# Interface edits in a nanobody against a surface-adhesin protein E-like domain

The starting design was a nanobody (VHH) modelled against the strands and loops of a surface-adhesin protein E-like domain-containing protein from Pseudomonadota.

Target sequence: MHKIFYLSVFFFLFPSHVFSEWNVIAENEEAKIFVDPGSIRKVDKGVKSIWALKNFKKDNRKINSRQFKLEFDCENDEFRRMIRVSFSGHFSSGLPIKDYFKPEDWRSIDDDELFKALFQKTCKKIN

Starting nanobody: QVQLQESGGGLVQPGGSLRLSCIASGRTSRLFYMGWFRQVPGKERTFVSGILLEFGMTYYVNSVKGRFTISRDRAKNTVYLQMNSLKPEDTAVYYCAAVDDVDNSNYWGQGTQVTVSS

Computed backbone of the complex, before any changes:
């Protein structure tokens, strides 16, 4: 128990959760999606949650990045956004705006090409 | 309403360290973000570091990565900025900022001066 606890302490000694530890999963003309693979959690039968960063490519926007806590229903091919935090800067820099606090309704993964790509990786689909 | 009080600024030699503190008081239960910004006279306030309070996600401007660490003490409603390997270009007034999740109101402290000079 103590040795596992010391590994958690090392986490605090190095800046963690910086975007450089996140992998680009998908990209379109508007944005890239980055994920924190350490944030994946099973939250129900067939349902997983994950934190993702959507980083917009153009600088002429009021909002230049967003972080999402997402849930994916891996059995029904659906997603919902649990939390959205918008940032004025790229890579979650600047002051944030928390856009809403309750889960959205479930939606088909076909409604969003970037979240569909994230779904396939998170749910480990082999099709 | 939320009040923020910074402390820990001062004069330090290059290569030195300082630890800034920001204590939040008032209606703090709805804060979702706290962070540090800095301002050099004649320039706009710029982002240094921030933390999402419920989730522990931390962010840094590139120029401070590896040197500065943001952390918090949940019991004390306090956010810290540990600043190591300080450089003259880190000289600025450092402001604590907070954002609530009720209406995304921004709260600012009065600032604490950090001077890095040989």
């Amino acid at each position: 128990m103590h040795k596992i606890f010391y590994l958690s302490v090392f986490f605090f000694l190095f800046p963690s959760h910086v975007f450089s530890e996140w992998n680009v999963i998908a990209e379109n003309e508007e944005a890239k999606i980055f994920v924190d693979p350490g944030s994946i959690r099973k939250v129900d039968k067939g349902v997983k949650s994950i934190w993702a960063l959507k980083n917009f490519k153009k600088d002429n926007r009021k909002i230049n990045s967003r972080q999402f806590k997402l849930e994916f229903d891996c059995e029904n091919d659906e997603f919902r956004r649990m939390i959205r935090v918008s940032f004025s800067g790229h890579f979650s820099s600047g002051l944030p705006i928390k856009d809403y606090f309750k889960p959205e309704d479930w939606r088909s993964i076909d409604d969003d090409e970037l979240f569909k790509a994230l779904f396939q990786k998170t749910c480990k689909k082999i099709n | 309403q939320v009040q923020l009080q910074e402390s820990g600024g001062g004069l330090v030699q290059p290569g030195g360290s300082l630890r800034l503190s920001c204590i939040a008081s008032g209606r703090t239960s709805r804060l979702f973000y706290m962070g540090w910004f800095r301002q050099v006279p004649g320039k706009e306030r710029t982002f240094v570091s921030g933390i999402l309070l419920e989730f522990g996600m931390t962010y840094y401007v590139n120029s401070v990565k590896g040197r500065f660490t943001i952390s918090r003490d949940r019991a004390k409603n306090t956010v810290y900025l540990q600043m190591n390997s300080l450089k003259p270009e880190d000289t600025a007034v450092y402001y604590c900022a907070a954002v609530d999740d009720v209406d995304n109101s921004n709260y600012w402290g009065q600032g604490t001066q950090v001077t890095v000079s040989s």

Residues are numbered sequentially along each chain, not by an antibody scheme. In the binder's CDR2, F55 lay against target W51 and I83, M57 against target H17 and W22, and Y59 against target Q67, F87 and S92. The target loop from S93 to K98 was held by binder F32 and Y33 (CDR1), F37, F47 and W108 (framework), and V99, D101 and N104 (CDR3). All structures and outcomes came from computational prediction, and none was measured.

## 1. F55->D/Y59->F

The F55->D/Y59->F design was predicted to outperform the starting nanobody. In CDR2, D55 kept the contact with target W51, lost that with I83 and formed a salt bridge to K69. F59 still rested on target Q67, F87 and S92, but lacked the hydroxyl that had hydrogen-bonded to Q67. Binder L52 also reached target W51. The charge pair plausibly helped, although the edits were not separated. Both were carried forward in the current lead.

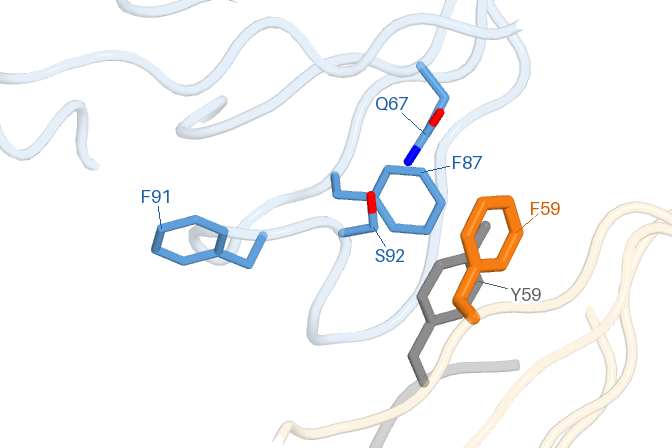
Y59->F beside target Q67, F87 and S92, with the old side chain gray, the new one orange and target residues blue. In every panel, a dashed line is a polar contact in that particular model; the description keeps to bonds found in a majority of the models.

## 2. Y33->Q/D55->E

With Y33->Q/D55->E, the nanobody was expected to bind far more loosely than the current lead. Y33 had covered target P96, and D55 had paired with target K69. The variant could not be placed reliably, so its contacts cannot show whether the lost ring or the longer acid mattered more.

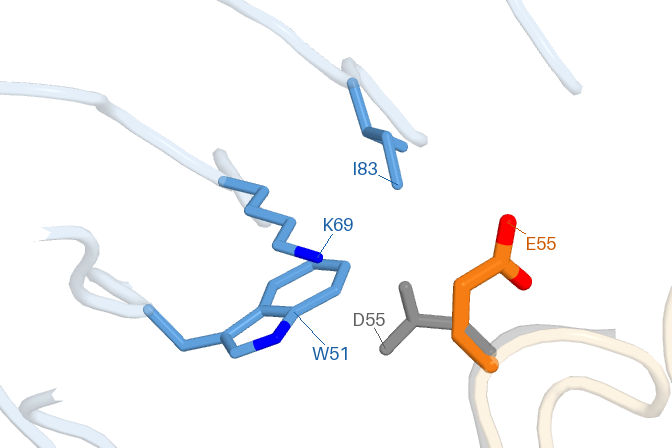
D55->E laid onto the earlier design's pose, near target W51, K69 and I83.

## 3. Y33->L

The computed verdict on Y33->L was a greatly impaired binder, again without a dependable pose. Since this CDR1 edit stood alone, hydrophobicity appeared insufficient at position 33. A flat aromatic ring may suit target P96 better than a branched chain does.

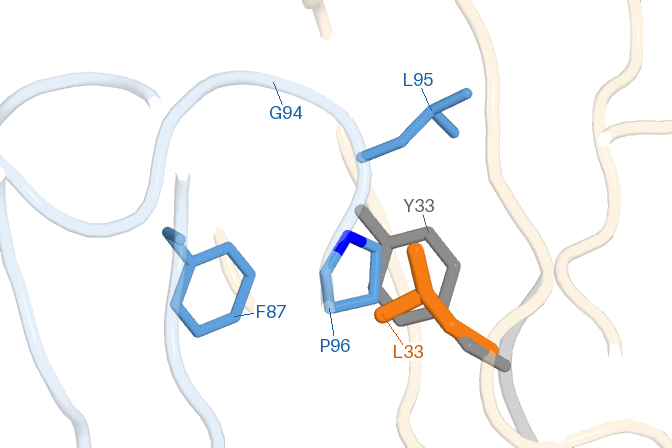
Y33->L superimposed on the earlier design's pose, near target G94, L95 and P96.

## 4. F59->H/N104->Q

Against the current lead, F59->H/N104->Q was predicted to underperform by a wide margin. H59 touched target S92 and hydrogen-bonded to its backbone, but lost the phenylalanine's packing on Q67 and F87. In CDR3, Q104 kept the hydrogen bond to the target K98 backbone but left I97, and the binder shifted. Reduced nonpolar packing at either site could account for the result.

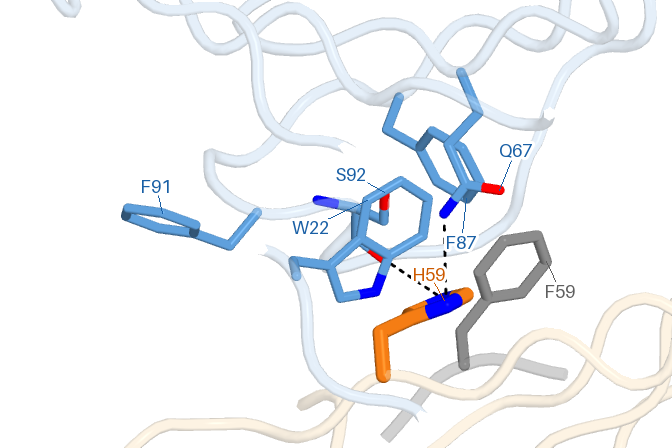
F59->H among target Q67, F87, F91 and S92.

## 5. M57->R

Once M57->R was introduced, the nanobody was predicted to bind more tightly. In the current lead, this CDR2 methionine had simply leaned on target W51. Arginine retained that contact and added a salt bridge to target D36 and a hydrogen bond to Q67, while binder D55 moved from target W51 to I83. A long chain with a charged tip seemed well suited to a tryptophan flanked by polar partners. The edit was carried forward.

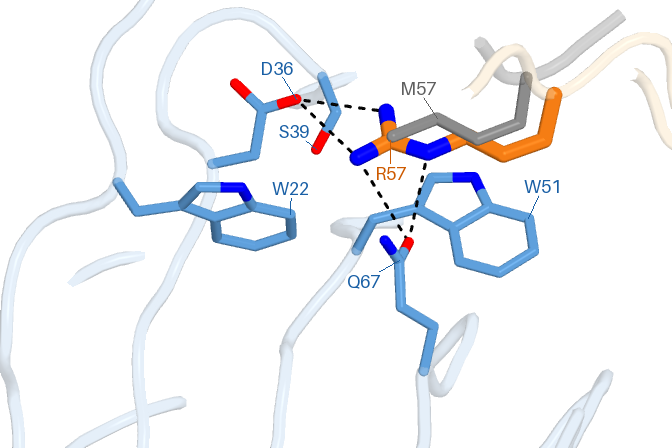
M57->R with target W22, D36, W51 and Q67.

## 6. N104->W/N106->E

For N104->W/N106->E, the prediction was an improved binder. In CDR3, N104 had touched target I97 and K98 and hydrogen-bonded to the K98 backbone. W104 gave up that bond but spread along the target loop from P96 to Y100. Position 106 stayed against target L95, and binder V99 lost touch with target P96. The broad indole was the likelier contributor, though this design did not isolate it. Both edits joined the current lead.

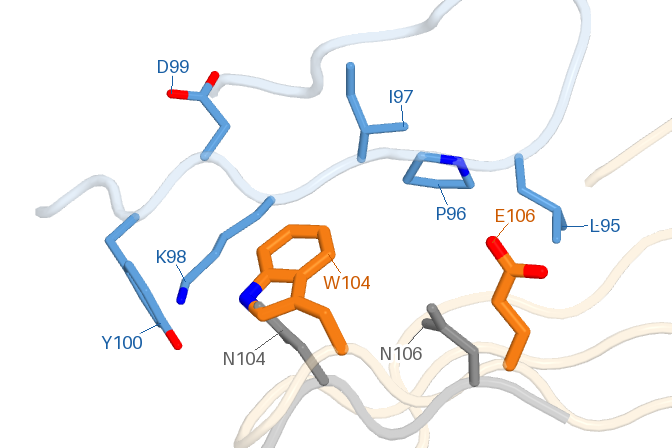
N104->W/N106->E along target residues L95 to Y100.

## 7. L52->V/F59->E

The L52->V/F59->E design fell far behind the current lead in the predictions. L52 had reached target W51 and V85, whereas the shorter valine made no lasting contact. E59 hydrogen-bonded to target W22 and Q67 and still touched S92, but left F87 as the binder moved. New hydrogen bonds, including others from binder Y33 and R57, apparently could not replace the hydrophobic packing in CDR2.

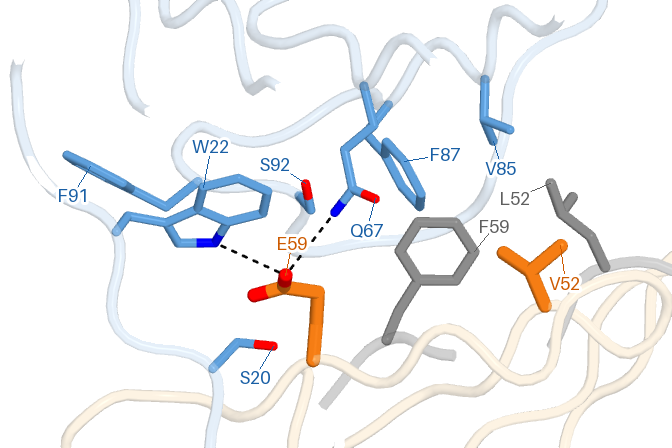
L52->V/F59->E near target W22, Q67, V85, F87 and S92.

## 8. D55->I/F59->G

With D55->I/F59->G in place, modelled binding was much looser. I55 lay on target W51 instead of pairing with K69, and G59 had no side chain to cover target Q67, F87 and S92. The binder shifted, separating its W108 from target L95 and breaking the hydrogen bond from its R57 to target Q67. Either edit could have unsettled the interface.

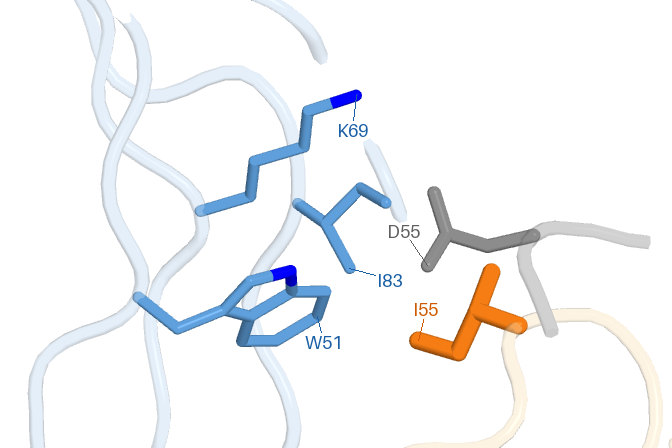
D55->I beside target W51, K69 and I83.

## 9. R57->I/W104->Y

The predicted verdict on R57->I/W104->Y was an impaired binder. I57 met target W22 and W51 but could not reproduce the arginine's bonds to D36 and Q67. Y104 covered target P96 to K98 without reaching D99 or Y100. Both replacements kept some packing, and the cost could not be assigned to either alone.

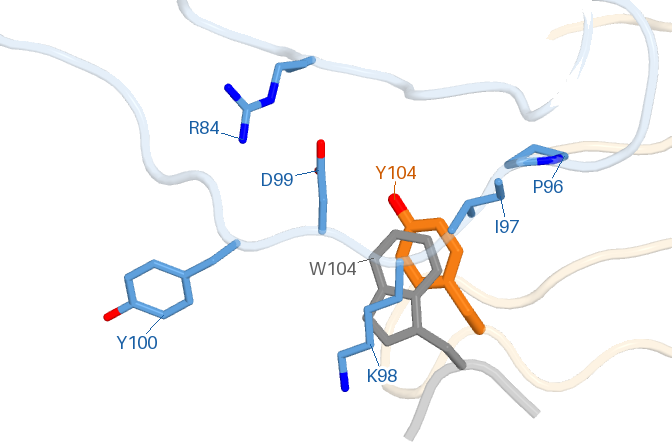
W104->Y alongside target residues P96 to Y100.

## 10. D55->W

On its own, D55->W was predicted to underperform the current lead. Tryptophan rested on target W51 and I83, but the salt bridge to K69 disappeared, as did the hydrogen bond from binder R57 to target Q67. A small acid thus seemed more useful here than additional nonpolar surface.

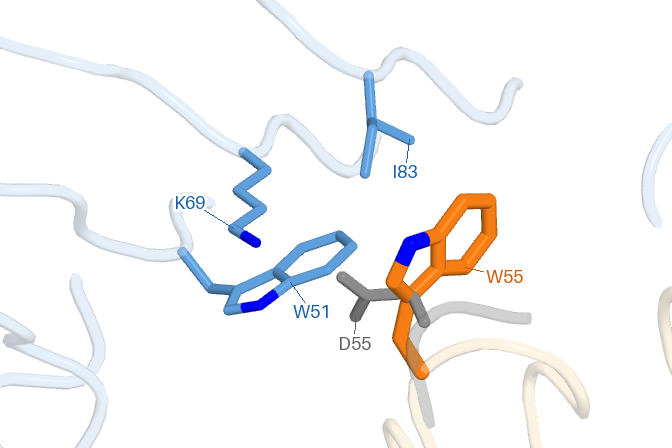
D55->W with target W51, K69 and I83.

## 11. A97->P

After A97->P, the nanobody was expected to bind about as before. At the base of CDR3, alanine had only grazed target L95, and proline met it more fully. The added contact brought no evident benefit, and the edit was not kept.

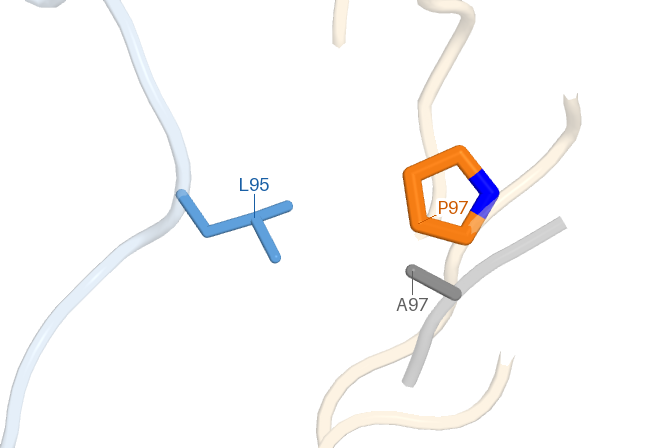
A97->P next to target L95.

## 12. R57->S

The R57->S design was computed to be a severely impaired binder. No reliable arrangement on the target emerged. Serine is short and uncharged, so it probably could not supply the arginine's links to target D36, W51 and Q67.

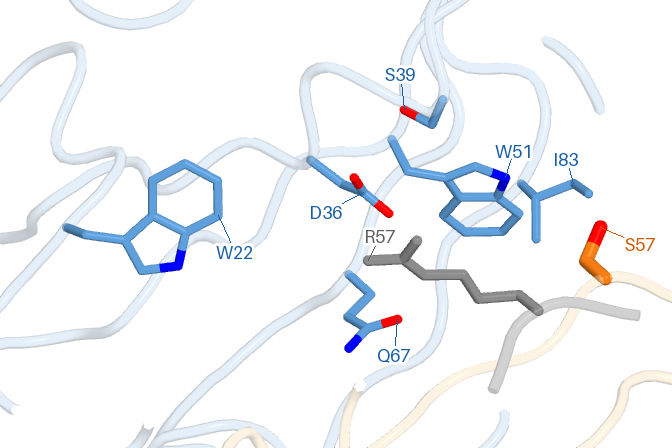
R57->S laid onto the earlier design's pose, near target D36, W51 and Q67.

## 13. R57->L/W104->N

Predictions placed R57->L/W104->N far below the current lead. L57 stayed on target W51 without bonding to D36 or Q67. N104 recovered its hydrogen bond to the target K98 backbone but packed only against I97. Contacts also changed elsewhere, including loss of that between binder L52 and target V85. The restored bond evidently did not offset the combined losses.

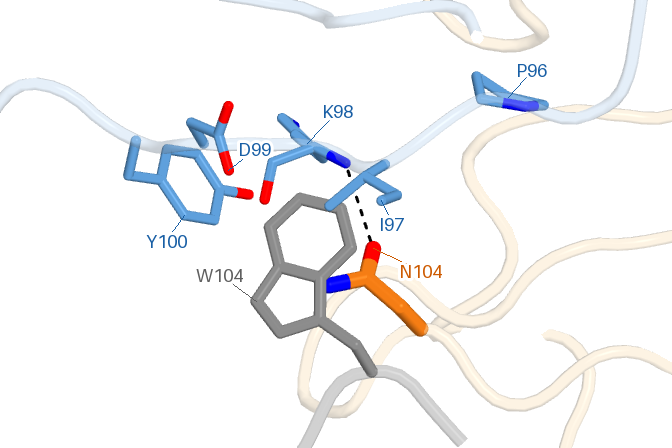
W104->N beside target residues P96 to Y100.

## 14. D55->F/W104->N

Once D55->F/W104->N was introduced, predicted binding was far weaker. F55 touched target W51 and I83 with no charge to offer K69, and N104 again traded broad loop coverage for a backbone hydrogen bond. The binder shifted, its Y33 leaving target L95 and its F47 leaving target G94. Both reversions to the starting residues may have contributed.

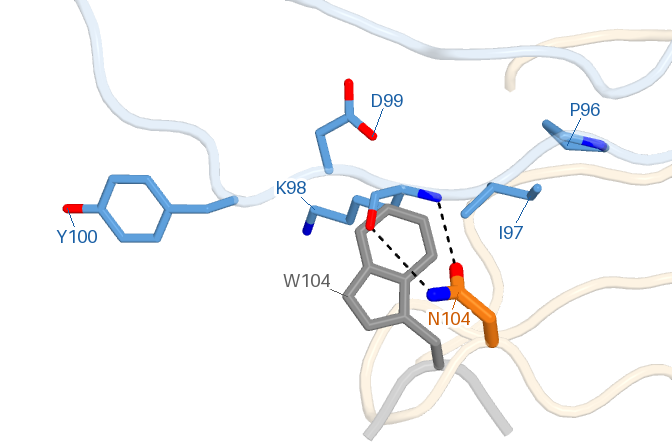
W104->N with target P96, I97, K98, D99 and Y100.

## 15. R57->V

For R57->V, the computed verdict was a greatly impaired binder. Valine preserved contact with target W51 but lost the salt bridge to D36 and the hydrogen bond to Q67. New packing elsewhere, such as binder F32 on target F101, did not compensate. This single edit supported the inference that the arginine's charged tip mattered.

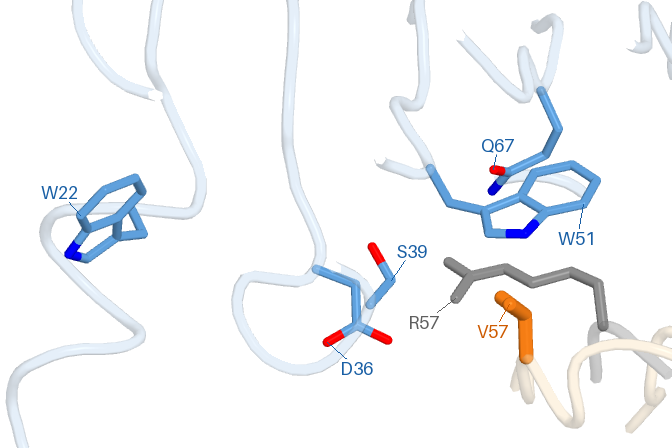
R57->V among target W22, D36, W51 and Q67.

## 16. F59->Y/D101->E

The F59->Y/D101->E design was predicted to perform far worse than the current lead. Y59 lay against target Q67, F87 and S92, as phenylalanine had. In CDR3, D101 had only brushed target Y100, and E101 found no stable partner. These small contact changes did not explain so large a loss.

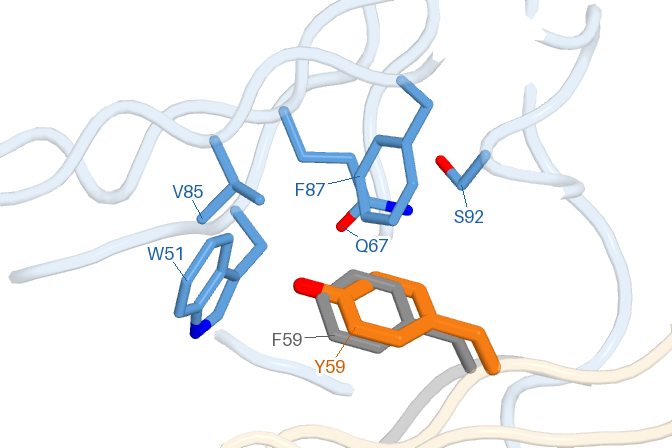
F59->Y near target Q67, V85, F87 and S92.

## The final design and what the target favored

Design 6 was the best overall, carrying F55->D/M57->R/Y59->F/N104->W/N106->E. It was predicted to be far better than the starting nanobody, and its interface was modelled with confidence.

Final nanobody: QVQLQESGGGLVQPGGSLRLSCIASGRTSRLFYMGWFRQVPGKERTFVSGILLEDGRTFYVNSVKGRFTISRDRAKNTVYLQMNSLKPEDTAVYYCAAVDDVDWSEYWGQGTQVTVSS

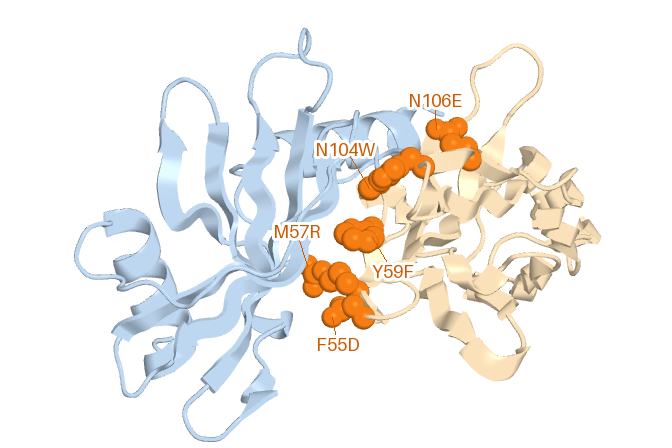
The final complex, with the target pale blue, the binder pale orange and side chains that differ from the start as orange spheres.

Against the target's strands, the predictions favored a CDR2 combining matched charges with nonpolar packing. Arginine at binder position 57 had the clearest support, engaging target D36, W51 and Q67. Aspartate at 55 paired with target K69, phenylalanine at 59 covered target Q67, F87 and S92, and leucine at 52 reached target W51 and V85.

Along the target loop from S93 to Y100, the predictions favored aromatic surfaces: tyrosine at binder position 33 over target L95 and P96, and tryptophan at 104 along target P96 to Y100. Binder F32, F37, F47 and W108 also lined this loop but were never varied. The preferences at binder positions 52, 59 and 104 rested on paired edits and were less certain.

The predictions argued against short or purely hydrophobic residues at 57, bulky nonpolar residues at 55, removal of the ring at 33, polar residues or glycine at 59, and smaller side chains at 104. Designs that gained hydrogen bonds while giving up aromatic packing fared poorly.